Client: My target is a gammaproteobacterial protein of the arsenate reductase family, possibly a single domain: MANTSTPPVLYGIKNCDTVKKARKWLDANNIEYVFHDFRSDGLHANQLKKWFSQADITTVVNKRSTTWKQLDHADQQALEAGHGQAIIMANPTLIKRPVLELNGEVTFGFKPEHYQTIFDQ

The starting minibinder is: HLSEKELEEAFVRAMRKFAEILEKNLKGISPKEAVKLAYELVFDYMMYRQLKAGYGGLPEEEAKERLSEIFKRGGERFAKEYFKELAQ

The predicted pose of the binder on its target:
């Protein structure tokens, strides 16, 4: 495999349970990666635009979150219609975590069997 | 229903809120970039909301034209005020 490839980047919030599970899986599988914490390292506007251009909003948004449940109906409808990027920028905890970026492809959330598929070559 | 003036004022308020949120939450974003991105985001969001509510009872194409004019005025007014404040 190409040794010059950029390492995977895992985005999330350090103390999120799903992010911790993904990091443990990567560590257990001896996969080197860069961790980017939304709170300490920030969230770049161009990165967010890229993610939404590559995935529909229902893939990006965590509807199980307290933040989602506290949104009024008009905002929930705007998000579901693909017009809610402003709402996400104001409430980044709406984003499904973690976000895995590898070789220009972006994956939202963590499932061990999915990561196994991604990292099997 | 909001008048055009009230809607422009609502747009300016939303612009200020989001420009400040972007500057606070996005490392390395300049005030100019924050205002530009805020405009794009607020424009899209408010356009969706106003069209869904049936702005002025107008056909969609006419409503878009009227709303675009209102939002452009609001965005330009906000940008001027915001950069003047930052220059102090």
């Amino acid at each position: 495999m190409a040794n010059t490839s950029t390492p995977p980047v895992l985005y999330g919030i350090k103390n999120c349970d799903t992010v911790k599970k993904a990091r443990k899986w990567l560590d257990a599988n001896n996969i080197e990666y860069v961790f980017h914490d939304f709170r300490s390292d920030g969230l770049h506007a161009n990165q967010l635009k890229k993610w939404f251009s590559q995935a529909d909003i229902t893939t990006v948004v965590n509807k199980r979150s307290t933040t989602w449940k506290q949104l009024d109906h008009a905002d929930q409808q705007a998000l579901e219609a693909g017009h809610g990027q402003a709402i996400i920028m104001a409430n980044p905890t709406l984003i499904k975590r973690p976000v895995l970026e590898l070789n220009g492809e972006v994956t939202f959330g963590f499932k061990p069997e999915h990561y196994q598929t991604i990292f099997d070559q | 229903h909001l008048s055009e003036k009230e809607l422009e004022e609502a747009f300016v308020r939303a612009m200020r809120k989001f420009a400040e949120i972007l500057e606070k939450n996005l490392k390395g974003i300049s005030p100019k970039e924050a205002v530009k991105l805020a405009y794009e985001l607020v424009f899209d969001y408010m356009m969706y909301r106003q069209l869904k509510a049936g702005y002025g009872g107008l056909p969609e194409e006419e409503a878009k034209e009227r709303l675009s004019e209102i939002f452009k005025r609001g965005g330009e007014r906000f940008a001027k005020e915001y950069f003047k404040e930052l220059a102090q």

How does it sit?

Consultant: Every structure and effect here is a prediction, with no binding measurements behind it. The binder's first helix lays Phe18, Ile21 and Leu22 against target Ala86, Met89 and Ala90, and the following loop meets the target loop around Leu43. On its second helix, Asp44, Tyr45 and Tyr48 gather around target Ala78 and His83, while Glu40 and Arg49 form salt bridges with target Lys49 and Asp75, respectively.

Client: What does F18I/N25Q/L41A do?

Consultant: Binder Phe18 touches target Ala86 and Ala90, Asn25 grazes Leu43 and Met89, and Leu41 meets Gln85, Ala86 and Met89. The candidate is predicted to improve binding and becomes the parent sequence. Ile18 trades target Ala90 for Met89, Gln25 brushes the target loop, and Ala41 keeps leucine's partners. No single swap can take the credit.

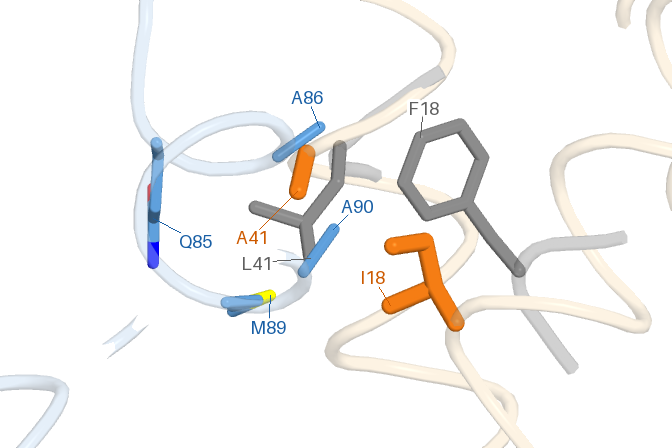
L41A and F18I beside target Gln85, Ala86, Met89 and Ala90, with old side chains gray, new ones orange and target residues blue. Dashes in these pictures mark polar contacts in a single prediction; only those that persist from model to model count as bonds in the text.

Client: And A19V, in the first helix?

Consultant: Binder Ala19 has no lasting target contact. The swap is predicted to be harmless but no real help, so the parent sequence stays. Valine finds no steady partner either, which probably explains it.

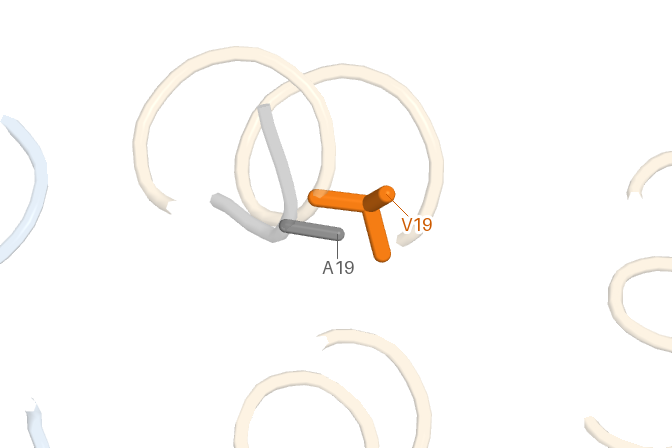
A19V, with no target residue near enough to draw.

Client: What about L26Q/A41L?

Consultant: Leu26, in the binder's loop, rests on target Leu43, His44 and Ala45, and Ala41 on Gln85, Ala86 and Met89. Predicted affinity is higher, and both swaps carry forward. Gln26 hydrogen-bonds to the backbone of target Ala45, while Leu41 covers Gln85 and Ala86. Binder Gln25 now also bonds to the backbones of target Leu43 and Met89. Amides plausibly suit these exposed backbone groups, though neither swap is isolated.

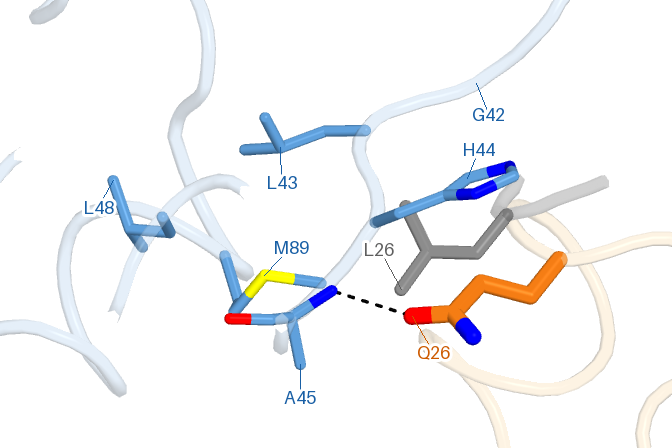
L26Q near target Leu43, His44 and Ala45.

Client: How does Q25F/D44H/Y48S fare?

Consultant: Binder Gln25 makes those backbone bonds, Asp44 hydrogen-bonds to target His83, and Tyr48 lies across Gln77, Ala78, Ala81 and His83. The predicted effect is strongly negative. Phe25 shifts to target Asp41 and Gly42, with a backbone bond to His44. The binder's new histidine touches target His83 without bonding, and Ser48 reaches only Ala78 and His83. Lost bonds and lost aromatic surface may both contribute.

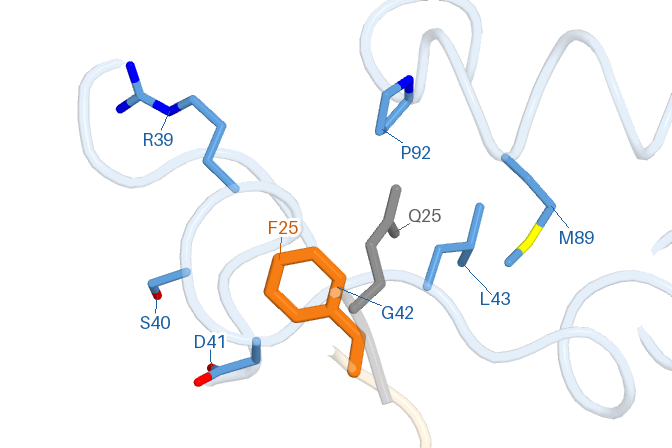
Q25F near target Asp41, Gly42, Leu43 and Met89.

Client: Suppose the swaps are Q26R/Y45M?

Consultant: Binder Gln26 leans on target His44 and bonds to the Ala45 backbone; Tyr45 hydrogen-bonds to target Asp75 and contacts Ala78 and Ile87. This pair is predicted to impair binding. Arg26 bonds to target His44 instead, and Met45 touches Ala86 and Ile87 but has no hydrogen-bond donor for Asp75. Either change could be responsible.

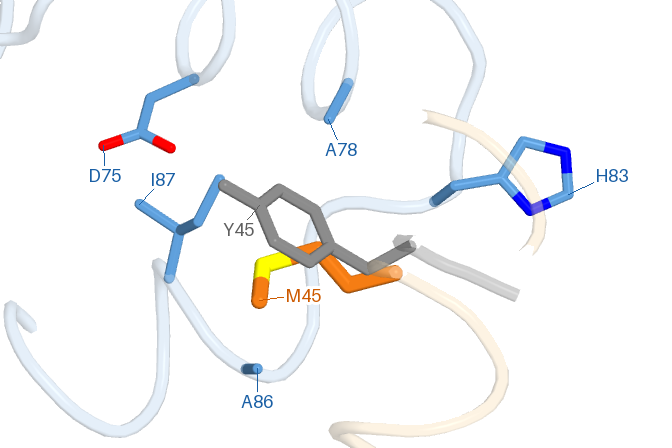
Y45M among target Asp75, Ala78, Ala86 and Ile87.

Client: And Q26F alone?

Consultant: It replaces the same glutamine beside target His44 and Ala45, and is predicted to be harmful. Phe26 spreads over target Leu43, His44, Leu48 and Met89, but the Ala45 bond disappears, as does binder Gln25's bond to Met89. Broader hydrophobic contact apparently cannot replace the polar fit.

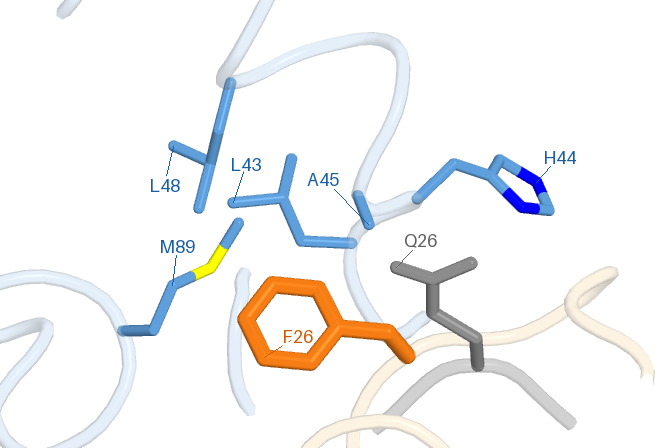
Q26F beside target Leu43, His44, Leu48 and Met89.

Client: What happens with L37N/D44Y/Y48L?

Consultant: On the binder's second helix, Leu37 skims target Ala45 and Asn46, Asp44 bonds to His83, and Tyr48 covers the neighbouring surface. Predicted affinity is far lower. The candidate has no reliable placement, so there are no new contacts to explain the loss.

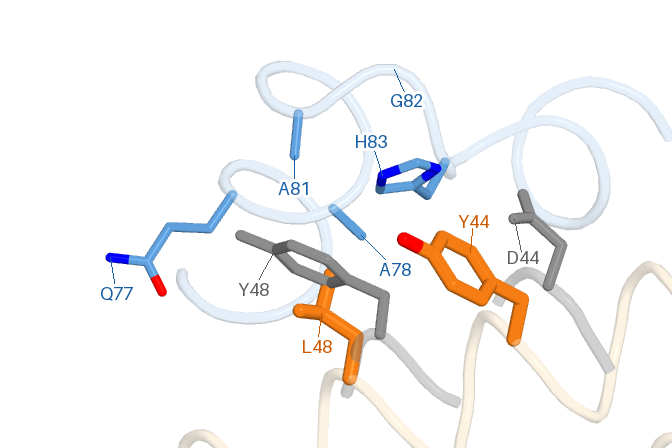
Y48L and D44Y near target Gln77, Ala78, Ala81 and His83.

Client: How about Q25H/L41Y?

Consultant: Binder Gln25 bridges the backbones of target Leu43 and Met89, and Leu41 sits against Gln85 and Ala86. The predicted effect is negative. Tyr41 adds hydrogen bonds to target Gln85 and the Ala45 backbone, while His25 merely rests on Gly42. Losing the bridge may outweigh the additions, or tyrosine may itself fit poorly.

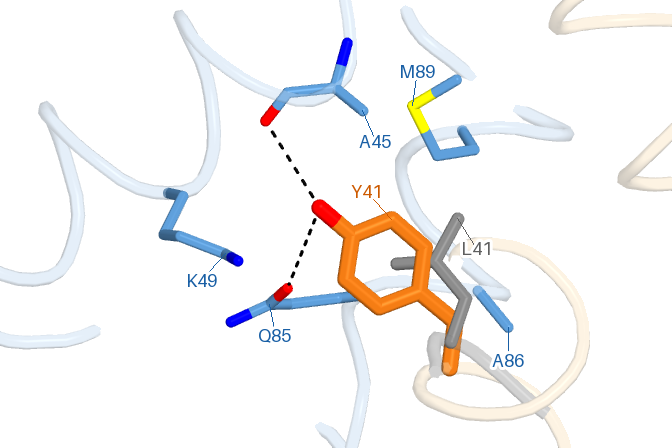
L41Y near target Ala45, Gln85, Ala86 and Met89.

Client: What do you expect from Q25I/R49Y/K52L?

Consultant: Besides bridging Gln25, this replaces binder Arg49, which touches target Ala74 and pairs with Asp75, and Lys52, which just reaches Gln77. It is predicted to impair binding severely. No dependable bound arrangement emerges, so blaming the removed amide and charges is only an inference.

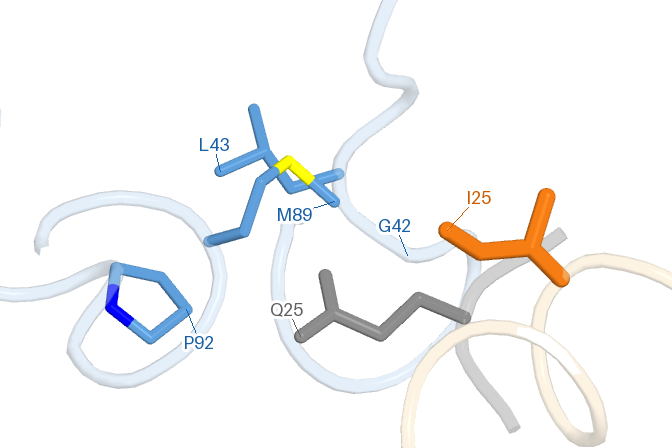
Q25I laid onto the parent sequence's pose, near target Gly42, Leu43, Met89 and Pro92.

Client: And D44E?

Consultant: Binder Asp44 lies against target His83 and hydrogen-bonds to it. Predicted affinity is about the same, and aspartate stays. Glu44 keeps both interactions, suggesting that a carboxylate of either length serves.

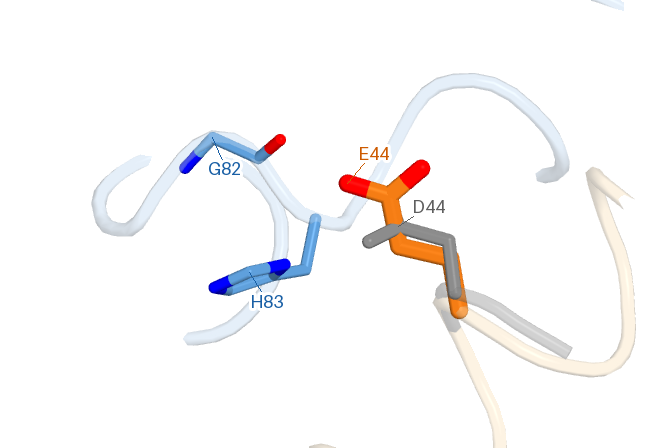
D44E beside target Gly82 and His83.

Client: What of Q25N/D44E?

Consultant: In the parent sequence, Gln25 bonds to target Leu43 and Met89, and Asp44 to His83. The combination is predicted to be harmful. Glu44 holds its bond, but Asn25 only brushes target Asp41 through His44. Since D44E alone is neutral, the likely cause is asparagine, whose amide sits one carbon closer in and may not span the gap.

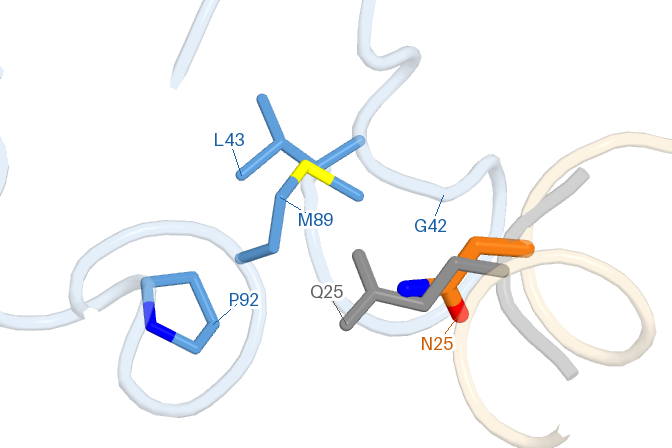
Q25N near target Gly42, Leu43, Met89 and Pro92.

Client: Where does L37V/Y45W land?

Consultant: Binder Leu37 lightly touches target Ala45 and Asn46, while Tyr45 engages Asp75, Ala78 and Ile87. The predicted effect is neutral, and neither swap is kept. Val37 remains marginal. Trp45 still meets target Ile87 and bonds to Asp75, its ring NH presumably standing in for the hydroxyl. Binder Gln25 loses its bond to target Met89, so that bond alone seems dispensable here.

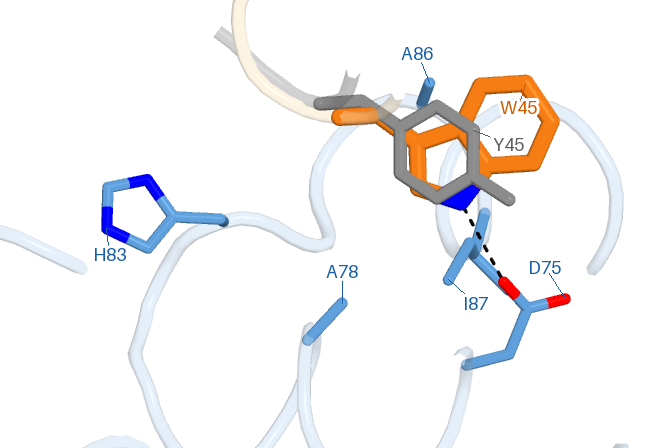
Y45W among target Asp75, Ala78 and Ile87.

Client: And D44E/K52A?

Consultant: Binder Asp44 holds target His83, and Lys52 grazes Gln77. Predicted affinity is lower. Glu44 keeps its contacts, Ala52 has no steady partner, and binder Gln25 loses its Met89 bond. The neutral D44E result points toward K52A, although these contacts do not clearly explain why.

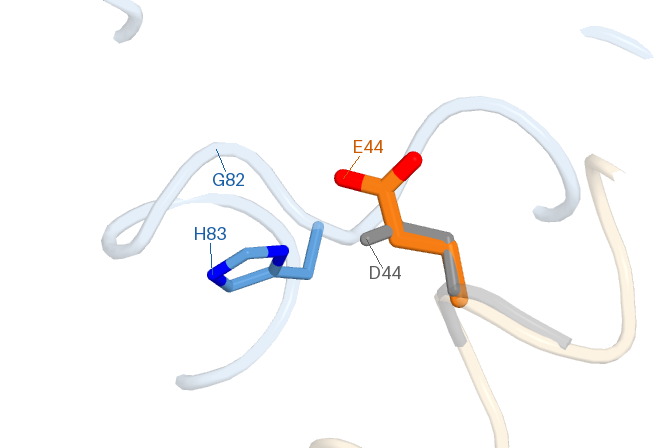
D44E next to target Gly82 and His83.

Client: What does L37Y/Y45S give?

Consultant: Binder Leu37 sits at the fringe by target Ala45, and Tyr45 spans Asp75, Ala78 and Ile87. The candidate is predicted to impair binding. Tyr37 settles against target Ala45, but Ser45 scarcely reaches His83. Serine's hydroxyl probably falls short of Asp75 without a ring to carry it there.

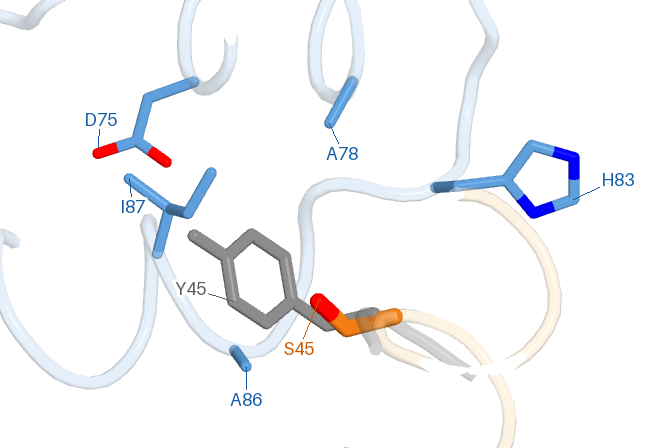
Y45S near target Asp75, Ala78, His83 and Ile87.

Client: How does Q25I behave by itself?

Consultant: Binder Gln25 links the backbones of target Leu43 and Met89. The swap is predicted to be harmful. Ile25 touches Leu43, but its side chain cannot hydrogen-bond, supporting the idea that glutamine's polar tip matters. The larger loss with Q25I/R49Y/K52L suggests that its other swaps add damage.

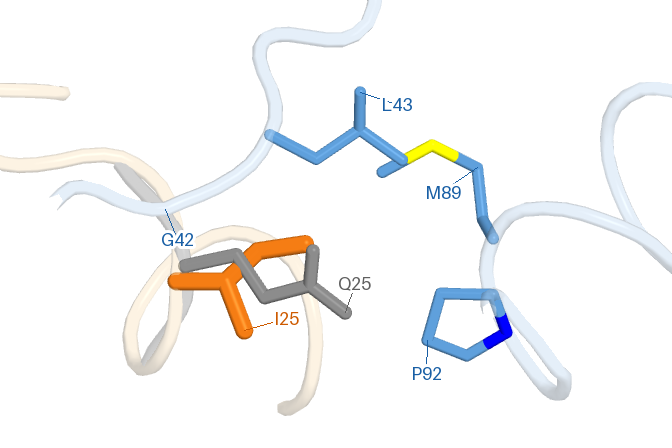
Q25I beside target Gly42, Leu43, Met89 and Pro92.

Client: And I18M?

Consultant: Ile18, on the binder's first helix, contacts only target Ala86 in the parent sequence. The swap is predicted to be helpful and is kept. Met18 reaches both Ala86 and Met89; binder Ile21 and Gln25 also close against Met89, and Leu37 against target Ala45. A longer, flexible side chain likely lets this hydrophobic patch fit more snugly.

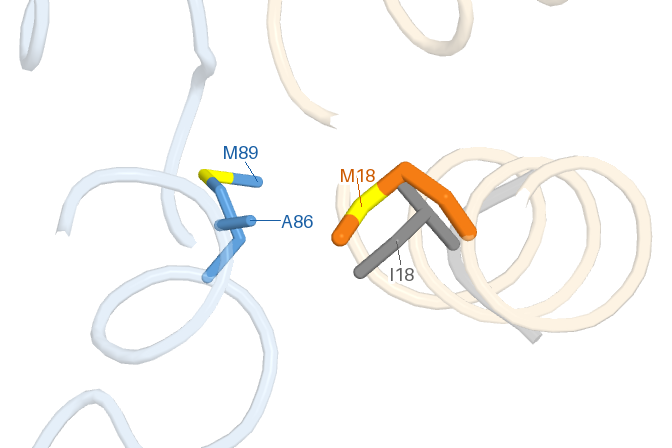
I18M beside target Ala86 and Met89.

Client: Which candidate is best overall?

Consultant: That one, which differs from the start by F18M/N25Q/L26Q and has far higher predicted affinity, with a confidently modelled interface: HLSEKELEEAFVRAMRKMAEILEKQQKGISPKEAVKLAYELVFDYMMYRQLKAGYGGLPEEEAKERLSEIFKRGGERFAKEYFKELAQ

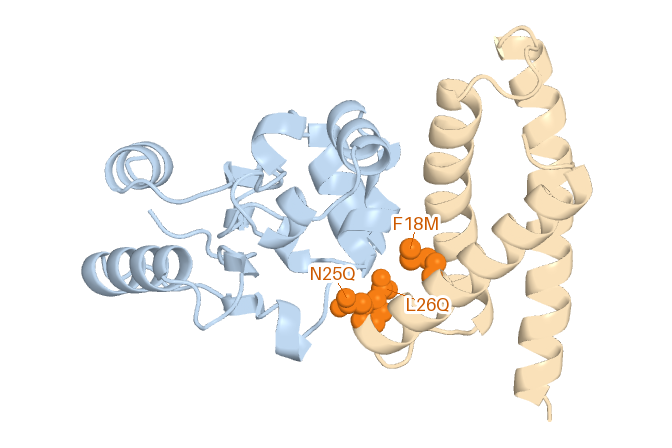
The whole final complex, target pale blue and binder pale orange, with side chains that differ from the start as orange spheres.

Client: So what does this target want from a binder?

Consultant: The predictions favor glutamines at binder positions 25 and 26, bonding to the target backbone at Leu43, Met89 and Ala45. They favor hydrophobic Met18, Ile21 and Leu41 over the target patch of Ala86, Met89 and Ala90. Along the binder's second helix, they prefer a carboxylate at 44 for target His83, an aromatic hydrogen-bond donor at 45 for Asp75, and probably tyrosine at 48, though that position changes only alongside others. Binder Glu40 and Arg49 retain their salt bridges, and Lys52 seems worth keeping.

They disfavor shorter, aromatic or hydrophobic replacements at 25, phenylalanine at 26, and combinations that remove the rings at 45 or 48. Extra contact is not expected to help when it costs well-placed hydrogen bonds.